The nanobody covered a mostly helical surface of the ribonuclease VapC from a Trueperaceae bacterium, where hydrophobic side chains lay among polar and charged ones. All structures and binding outcomes here were computed, and none was tested by experiment.

Target sequence: MNAVVDTNVLIDYLQGRDEAARELERYRVVEVSAVSAAELWAGATTEKRENVVESLLATCVVVPVDDVVAREAGWLRRTRRVRLPDAIVWATARVRGYLLVTRDEGFPADAPEVRHPYRLEP

Starting nanobody: QVQLVESGGGLVQPRGSLRLSCAASGFTFSTYSMSWYRQAPGKEREMVSTINAYNGNTNYSDSVKGRFTISRDNAKNTVYLHMNSLKPEDTAVYYCNAGLLHVQPWGQGTQVTVSS

Folding the sequences together gives this model.
């Protein structure tokens, strides 16, 4: 199976969290919204970190924000009151027909495609 | 093709020291986290230590903390495990591993035997 994986789980993986590594191994293909990819690049403030992010994304499918995704994101933002970056990531998963894998609890409770795979210790 | 070749094992007396090496090829070594695992006869393979490529952090299992040190040399595509204060319970085949998704190549390992 495939999934769209949100930025926070990808960051957990980069930082060596076992929970994230186990979650990513569940999926044949990890898909990543272009918004999430941009967030990873923004956080890669050294050449060493840039190279690590590049290697991770090379193993993923980065999904662009095309007209189909943009229309769905606009509808989700309007009707479900999520912030635009979250709306785009969520729309990407809906358009692709995949789960959205995220630690973010801010998605509506009645979104069955949203998976919360683990919680980090406080 | 990804290859990992462990070396440096041997027979050592209790409280002795060894340095294990793992030479890596077939992938961009410097961008992947590296780990050491070990497997004693009749037991499951267990994690010993990791070194994270992204943040440089090292982690150790409780059984080896304070006695073992992991390090890497990206210029030589090599990860090391320096083992001090060895105990008979450290006897195992030691394997290195790269944190590649869906690719888990295991080499032959290197035998460490601590006499009792």
């Amino acid at each position: 199976m495939n999934a769209v994986v949100d930025t926070n789980v990808l960051i957990d993986y980069l930082q060596g969290r076992d929970e994230a590594a186990r979650e990513l191994e569940r999926y044949r293909v990890v898909e990543v919204s272009a918004v999430s990819a941009a967030e990873l690049w923004a956080g890669a403030t050294t050449e060493k970190r840039e190279n690590v992010v590049e290697s991770l994304l090379a193993t993923c499918v980065v999904v662009p924000v095309d007209d189909v995704v943009a229309r769905e994101a606009g509808w989700l933002r309007r009707t479900r009151r999520v912030r635009l970056p979250d709306a785009i990531v969520w729309a990407t998963a809906r358009v692709r027909g995949y789960l959205l894998v995220t630690r973010d609890e801010g998605f509506p409770a009645d979104a069955p495609e949203v998976r919360h795979p683990y919680r980090l210790e406080p | 093709q990804v290859q990992l070749v462990e070396s440096g094992g041997g027979l050592v007396q209790p409280r002795g020291s060894l340095r294990l090496s793992c030479a890596a090829s077939g992938f961009t070594f410097s961008t992947y986290s590296m780990s050491w695992y070990r497997q004693a006869p009749g037991k499951e393979r267990e994690m010993v230590s990791t070194i994270n490529a992204y943040n440089g952090n090292t982690n150790y299992s409780d059984s080896v903390k304070g006695r073992f040190t992991i390090s890497r040399d990206n210029a030589k595509n090599t990860v090391y495990l320096h083992m001090n204060s060895l105990k008979p319970e450290d006897t195992a085949v030691y394997y290195c591993n790269a944190g590649l998704l869906h690719v888990q190549p295991w080499g032959q390992g290197t035998q460490v035997t601590v006499s009792s």

Positions are numbered sequentially along each chain, without an antibody numbering scheme. At the start, the binder's CDR1 lay against target N51, V52 and S55, CDR2 against L14, R49 and V52, and CDR3 against Y13, L24, E25 and Y27.

## Mutant 1: CDR2 and CDR3

Changing Y to S at position 54 and L to A at position 100 made predicted binding far worse. Binder Y54 had packed against target L14, R49 and V52, with a backbone hydrogen bond to R49, while L100 only grazed target E25. Both substitutions removed hydrophobic bulk, and no reliable pose remained.

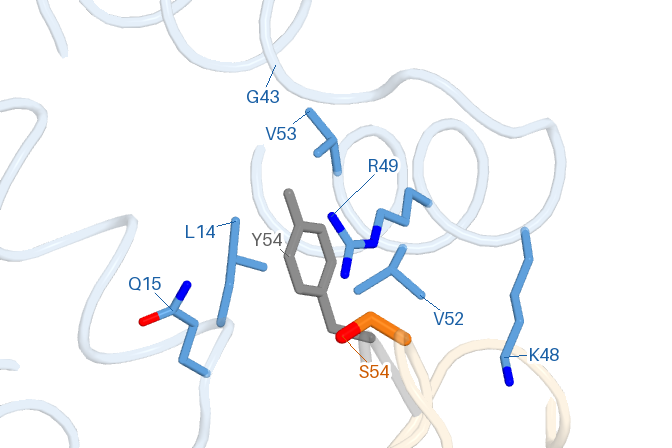
Y to S at position 54, overlaid on the earlier pose near target L14, R49 and V52, with the old side chain gray, the new orange and target residues blue. Throughout, dashed lines are the polar contacts of just the one model drawn; the text counts only contacts that most of the models share.

## Mutant 2: two CDR2 neighbours

A to L at position 53 with Y to Q at position 54 was a large predicted downgrade. Binder A53 had just brushed target K48 and V52. Leucine may have crowded that spot, and glutamine lacked the tyrosine ring, but the uncertain pose left the cause open.

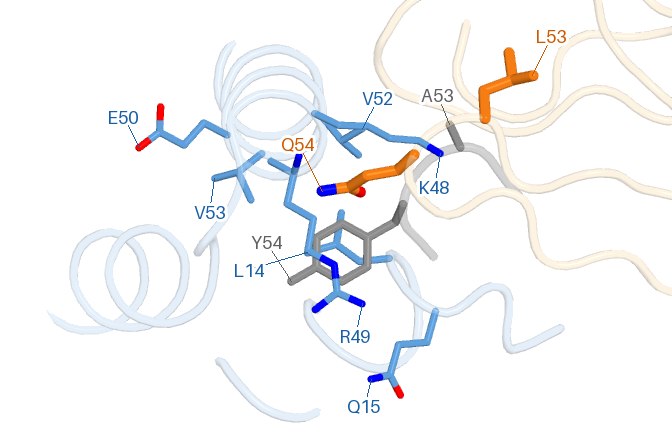
A to L at 53 and Y to Q at 54, overlaid on the earlier pose near target L14, K48, R49 and V52.

## Mutant 3: CDR1 and CDR2

With T to S at position 31 and N to D at position 55, the model fell far short of the best design so far. Binder T31 had packed on target N51 and V52 and hydrogen-bonded to S55; binder N55 lightly touched target Q15 and R49. Serine dropped a methyl group and aspartate added a charge, and the pair gave no dependable pose.

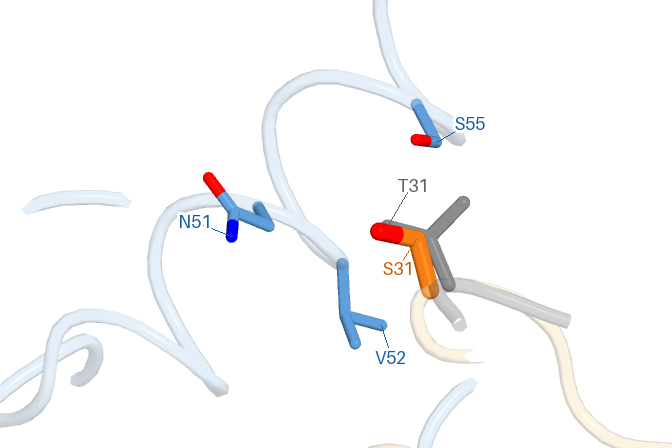
T to S at 31, with target N51, V52 and S55.

## Mutant 4: position 99

G to N at position 99 reduced predicted binding. The glycine in CDR3 had made a backbone hydrogen bond to target Y13, and the mutant could not be placed with confidence. Asparagine may have disturbed the loop without offering enough in return.

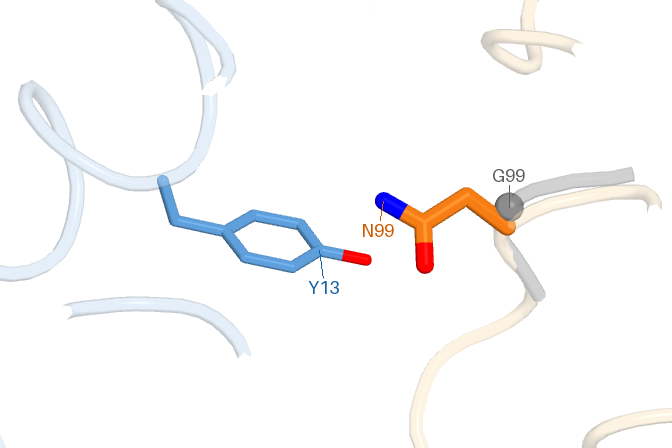
G to N at 99, with target Y13.

## Mutant 5: position 32

With Y to R at position 32, the modelled complex seemed about as tightly bound as before. Tyrosine in CDR1 had packed on target S55, which arginine scarcely reached. Binder L101 gained packing on target V30 and L56, while H102 lost its backbone hydrogen bond to target E25. These shifts may have cancelled, and the substitution was not kept.

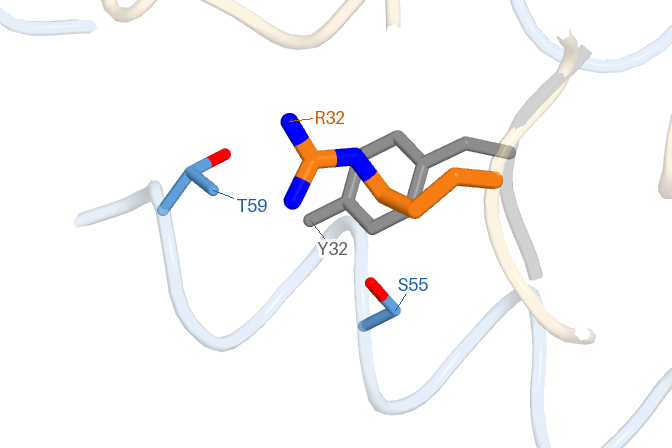
Y to R at 32, with target S55 and T59.

## Mutant 6: positions 52 and 54

N to M at position 52 with Y to K at position 54 sharply lowered predicted affinity, leaving no credible pose. Binder N52 had hydrogen-bonded to the backbone of target L14, which methionine's side chain could hardly mimic. Lysine also put a positive charge where the ring had met target R49, so either could have been responsible.

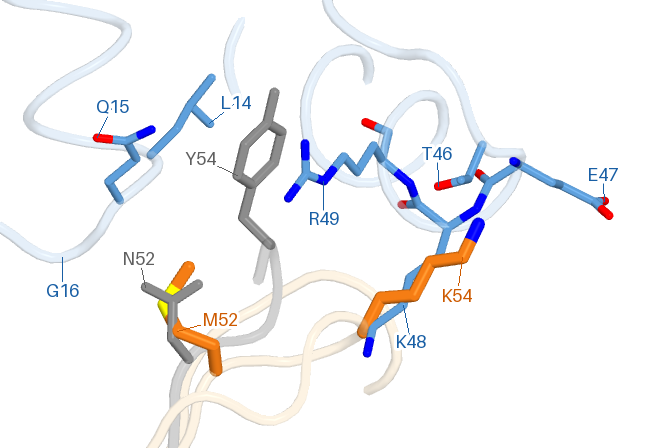
N to M at 52 and Y to K at 54, overlaid on the earlier pose near target L14, Q15 and R49.

## Mutant 7: position 54

Y to Q at position 54, alone this time, made the nanobody a far poorer predicted binder, again without a trustworthy pose. Mutant 2 therefore needed no leucine to explain it. A flexible amide probably could not replace a broad ring lying against target L14, V52 and the long side chain of R49.

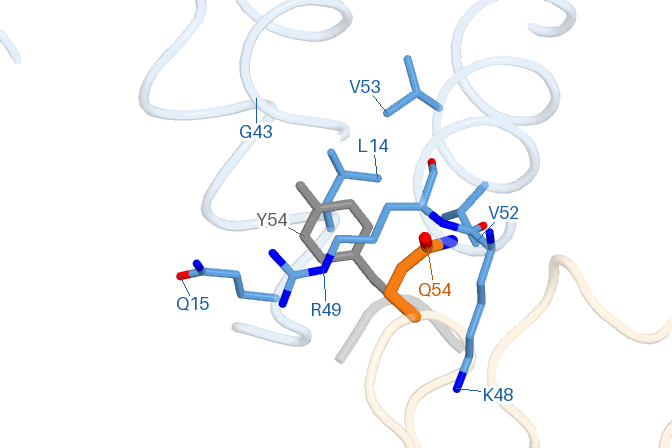
Y to Q at 54, overlaid on the earlier pose near target L14, R49 and V52.

## Mutant 8: position 55

N to D at position 55, by itself, amounted to a large downgrade in modelled binding. A carboxylate near target R49 might have looked attractive, yet the pose became uncertain. Asparagine's faint contacts with target Q15 and R49 did not explain this, but the result left T to S in mutant 3 unjudged.

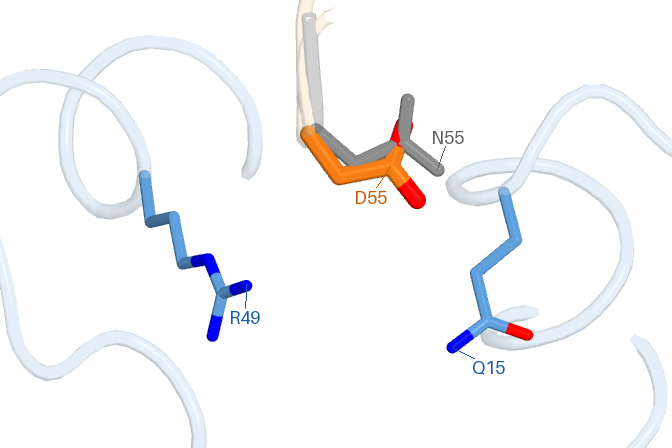
N to D at 55, with target Q15 and R49.

## Mutant 9: position 99

With M in place of G at position 99, the binder was predicted to underperform the best design so far. No confident pose preserved glycine's backbone bond to target Y13. Methionine offered length but no charge, perhaps a poor trade so near target E25.

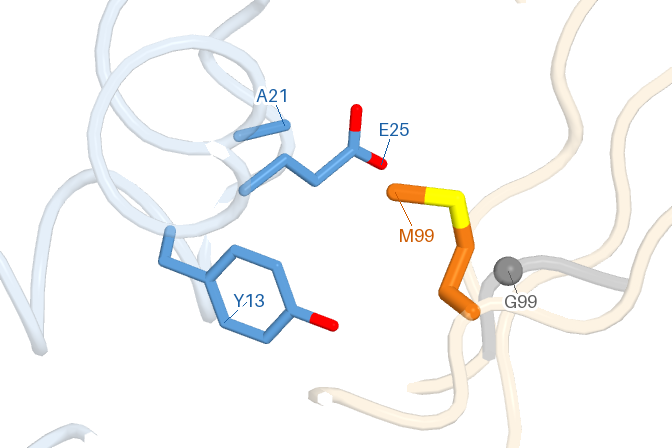
G to M at 99, with target Y13, A21 and E25.

## Mutant 10: position 55

N to I at position 55 cut predicted binding severely and left the placement unresolved. Both a charged and a hydrophobic replacement had now fared badly beside target Q15 and R49. That suggested a need for asparagine's neutral amide, or for the loop shape it allowed.

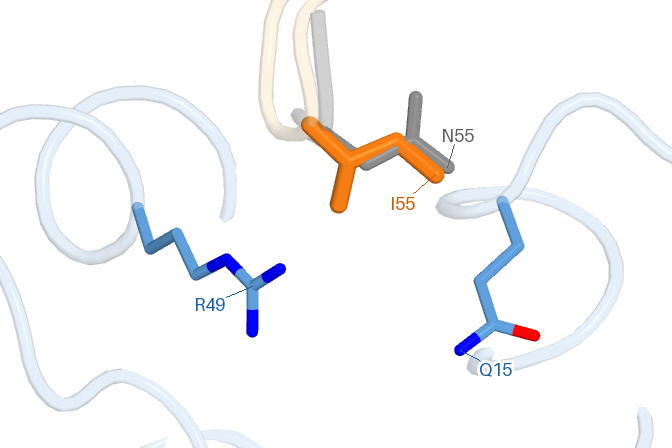
N to I at 55, overlaid on the earlier pose near target Q15 and R49.

## Mutant 11: the end of CDR3

With V to I at position 103 and Q to N at position 104, the computed complex seemed more tightly bound. Neither position touched the target steadily before or after, so the contacts offered no explanation, and an effect on loop shape was only a guess. Both substitutions were carried forward.

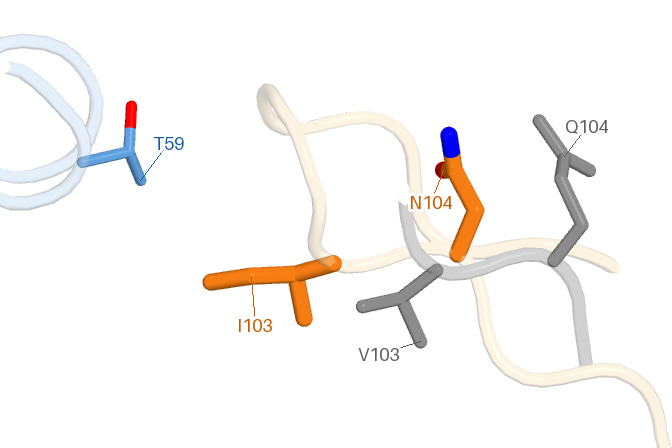
V to I at 103 and Q to N at 104, with target T59.

## Mutant 12: position 56

G to D at position 56 enhanced predicted affinity. Glycine had made no steady contact, whereas aspartate formed a salt bridge from CDR2 to target K48, the likeliest source of the gain. Binder L101 also exchanged packing on target Y13 for E25, and binder N104 hydrogen-bonded to that glutamate. This became the best design so far.

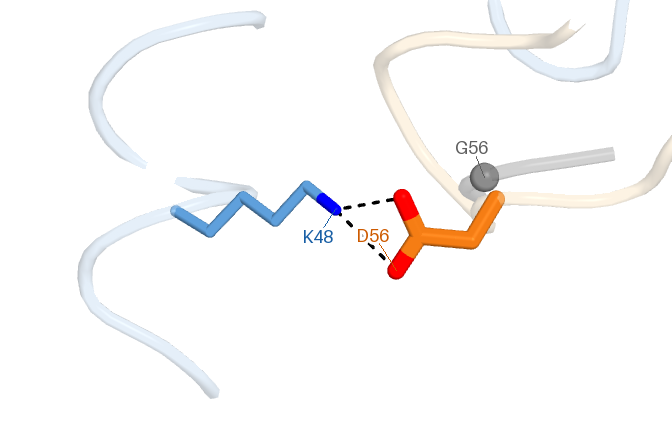
G to D at 56, with target K48.

## Mutant 13: position 54

Y to R at position 54 made modelled binding much worse, with no convincing pose. Arginine was large enough, but it replaced the ring against target L14 and V52 with a positive charge beside K48 and R49. Size alone apparently did not suffice.

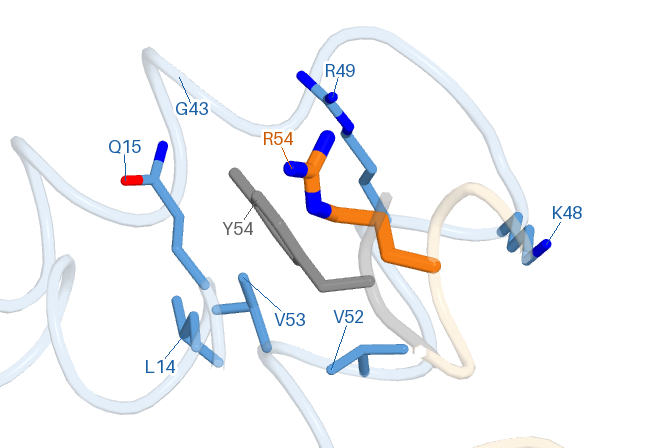
Y to R at 54, overlaid on the earlier pose near target L14, K48, R49 and V52.

## Mutant 14: positions 53 and 55

A to V at position 53 with N to Y at position 55 was a steep predicted downgrade. Both enlarged residues that had only skimmed the target, alanine at K48 and V52 and asparagine at Q15 and R49. The pose became unreliable, in keeping with earlier replacements of binder N55, so valine's share was unknown.

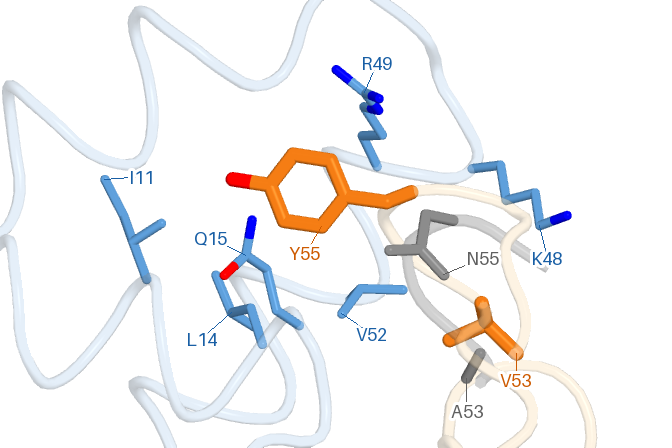
A to V at 53 and N to Y at 55, with target Q15, K48, R49 and V52.

## Mutant 15: position 99

With G to K at position 99, the binder was predicted to outbind the best design so far. Lysine traded glycine's backbone bond to target Y13 for a salt bridge with target E25, which lost its hydrogen bonds to binder H102 and its packing with L101. Binder T31 gained packing on target S55, binder Y54 packed on target Q15, and binder N55 hydrogen-bonded to that residue's backbone. Charge pairing plausibly supplied what asparagine and methionine had lacked, and the lysine was kept.

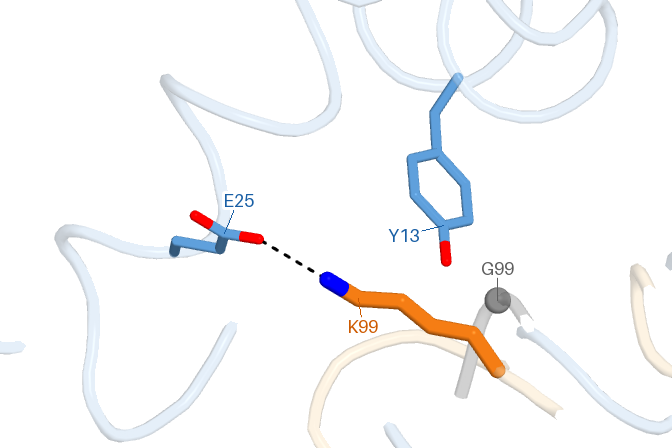
G to K at 99, with target Y13 and E25.

## Mutant 16: positions 52 and 54

N to K at position 52 with Y to D at position 54 greatly reduced predicted binding. The substitutions removed the amide bonded to target L14's backbone and the ring packed on L14, Q15, R49 and V52. No firm pose emerged, so any attraction between aspartate and target R49 apparently could not compensate.

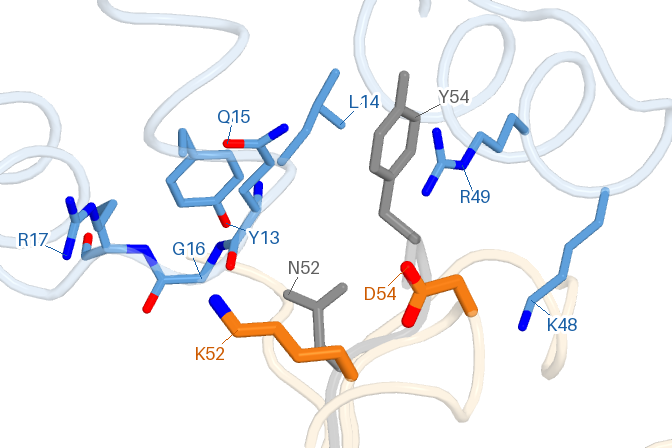
N to K at 52 and Y to D at 54, overlaid on the earlier pose near target L14, Q15 and R49.

## Mutant 17: positions 54 and 56

With Y to H at position 54 and D to K at position 56, the modelled complex seemed far looser and its pose doubtful. Histidine offered a smaller, more polar ring, while lysine put a like charge in place of target K48's salt-bridge partner. Their effects could not be separated.

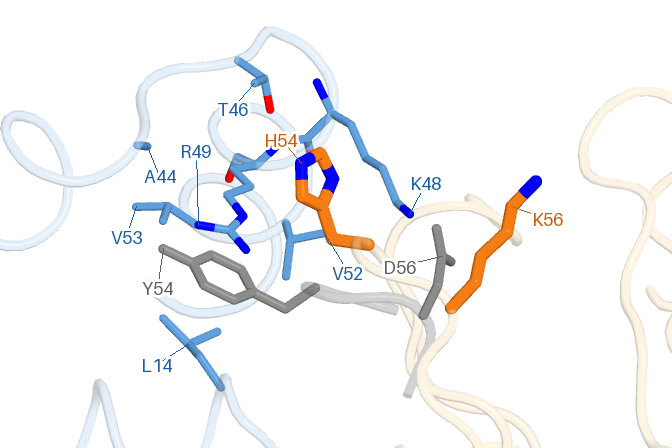
Y to H at 54 and D to K at 56, overlaid on the earlier pose near target L14, K48, R49 and V52.

## Mutant 18: position 103

I to P at position 103 strongly lowered predicted affinity. Isoleucine had only brushed target T59, and proline made no steady contact. So small a loss hardly explained the result; proline may instead have constrained the CDR3 backbone unfavourably.

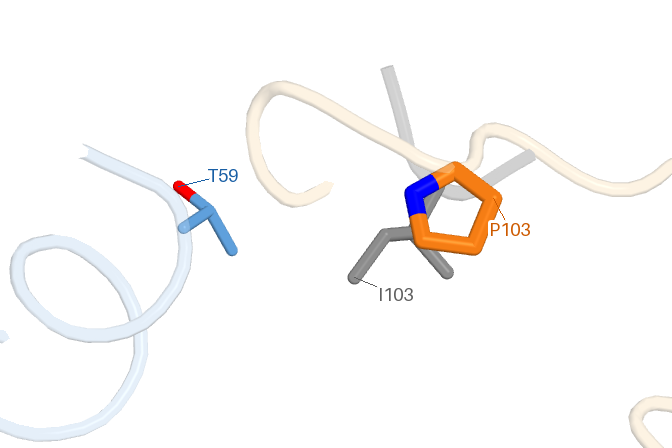
I to P at 103, with target T59.

## Mutant 19: position 99

K to N at position 99 made predicted binding far worse. Asparagine hydrogen-bonded to target Y13, but the salt bridge to E25 disappeared, as did binder N55's bond to the backbone of target Q15. This supported the inference that lysine's charge and reach mattered.

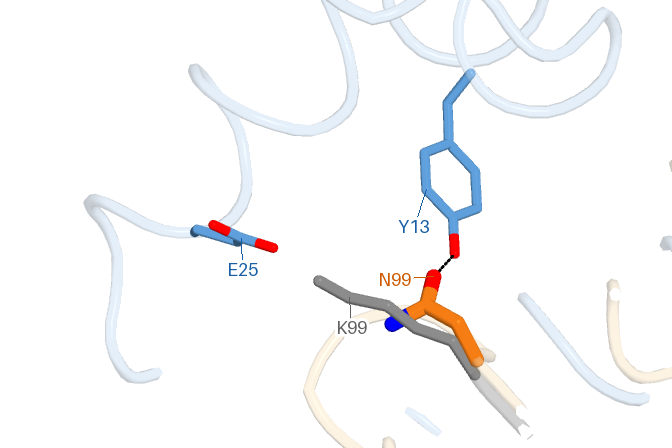
K to N at 99, with target Y13 and E25.

## What this surface favored

Mutant 15 was the best overall, with a confidently modelled interface and far better predicted binding than the start. It carried G to D at position 56, G to K at 99, V to I at 103 and Q to N at 104.

Final nanobody: QVQLVESGGGLVQPRGSLRLSCAASGFTFSTYSMSWYRQAPGKEREMVSTINAYNDNTNYSDSVKGRFTISRDNAKNTVYLHMNSLKPEDTAVYYCNAKLLHINPWGQGTQVTVSS

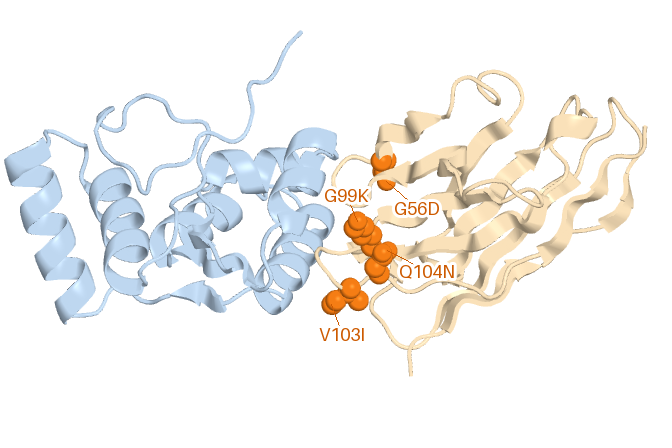
The final complex, with the target pale blue, the binder pale orange and side chains that differ from the start as orange spheres.

The predictions favored a CDR2 with tyrosine at position 54, against target L14, Q15, R49 and V52, flanked by asparagines at 52 and 55 bonding to the target backbone. Position 52 was never changed alone, so its evidence was weaker. They also favored complementary charges: an acid at binder 56 for target K48, and a long basic side chain at binder 99 for target E25.

Hydrophobic packing completed the model, with binder L100 on target S55, L56 and T59, and binder L101 on target Y13, L24, V30 and L56. Binder T31, L101 and H102 supplied hydrogen bonds to target S55, Y13 and Y27 respectively, though none of these binder residues was tested alone.

The predictions argued against replacing binder Y54 or N55, putting asparagine or methionine at 99, or placing proline at 103. They favored keeping the CDR2 packing intact and adding charged partners for the target's nearby lysine and glutamate.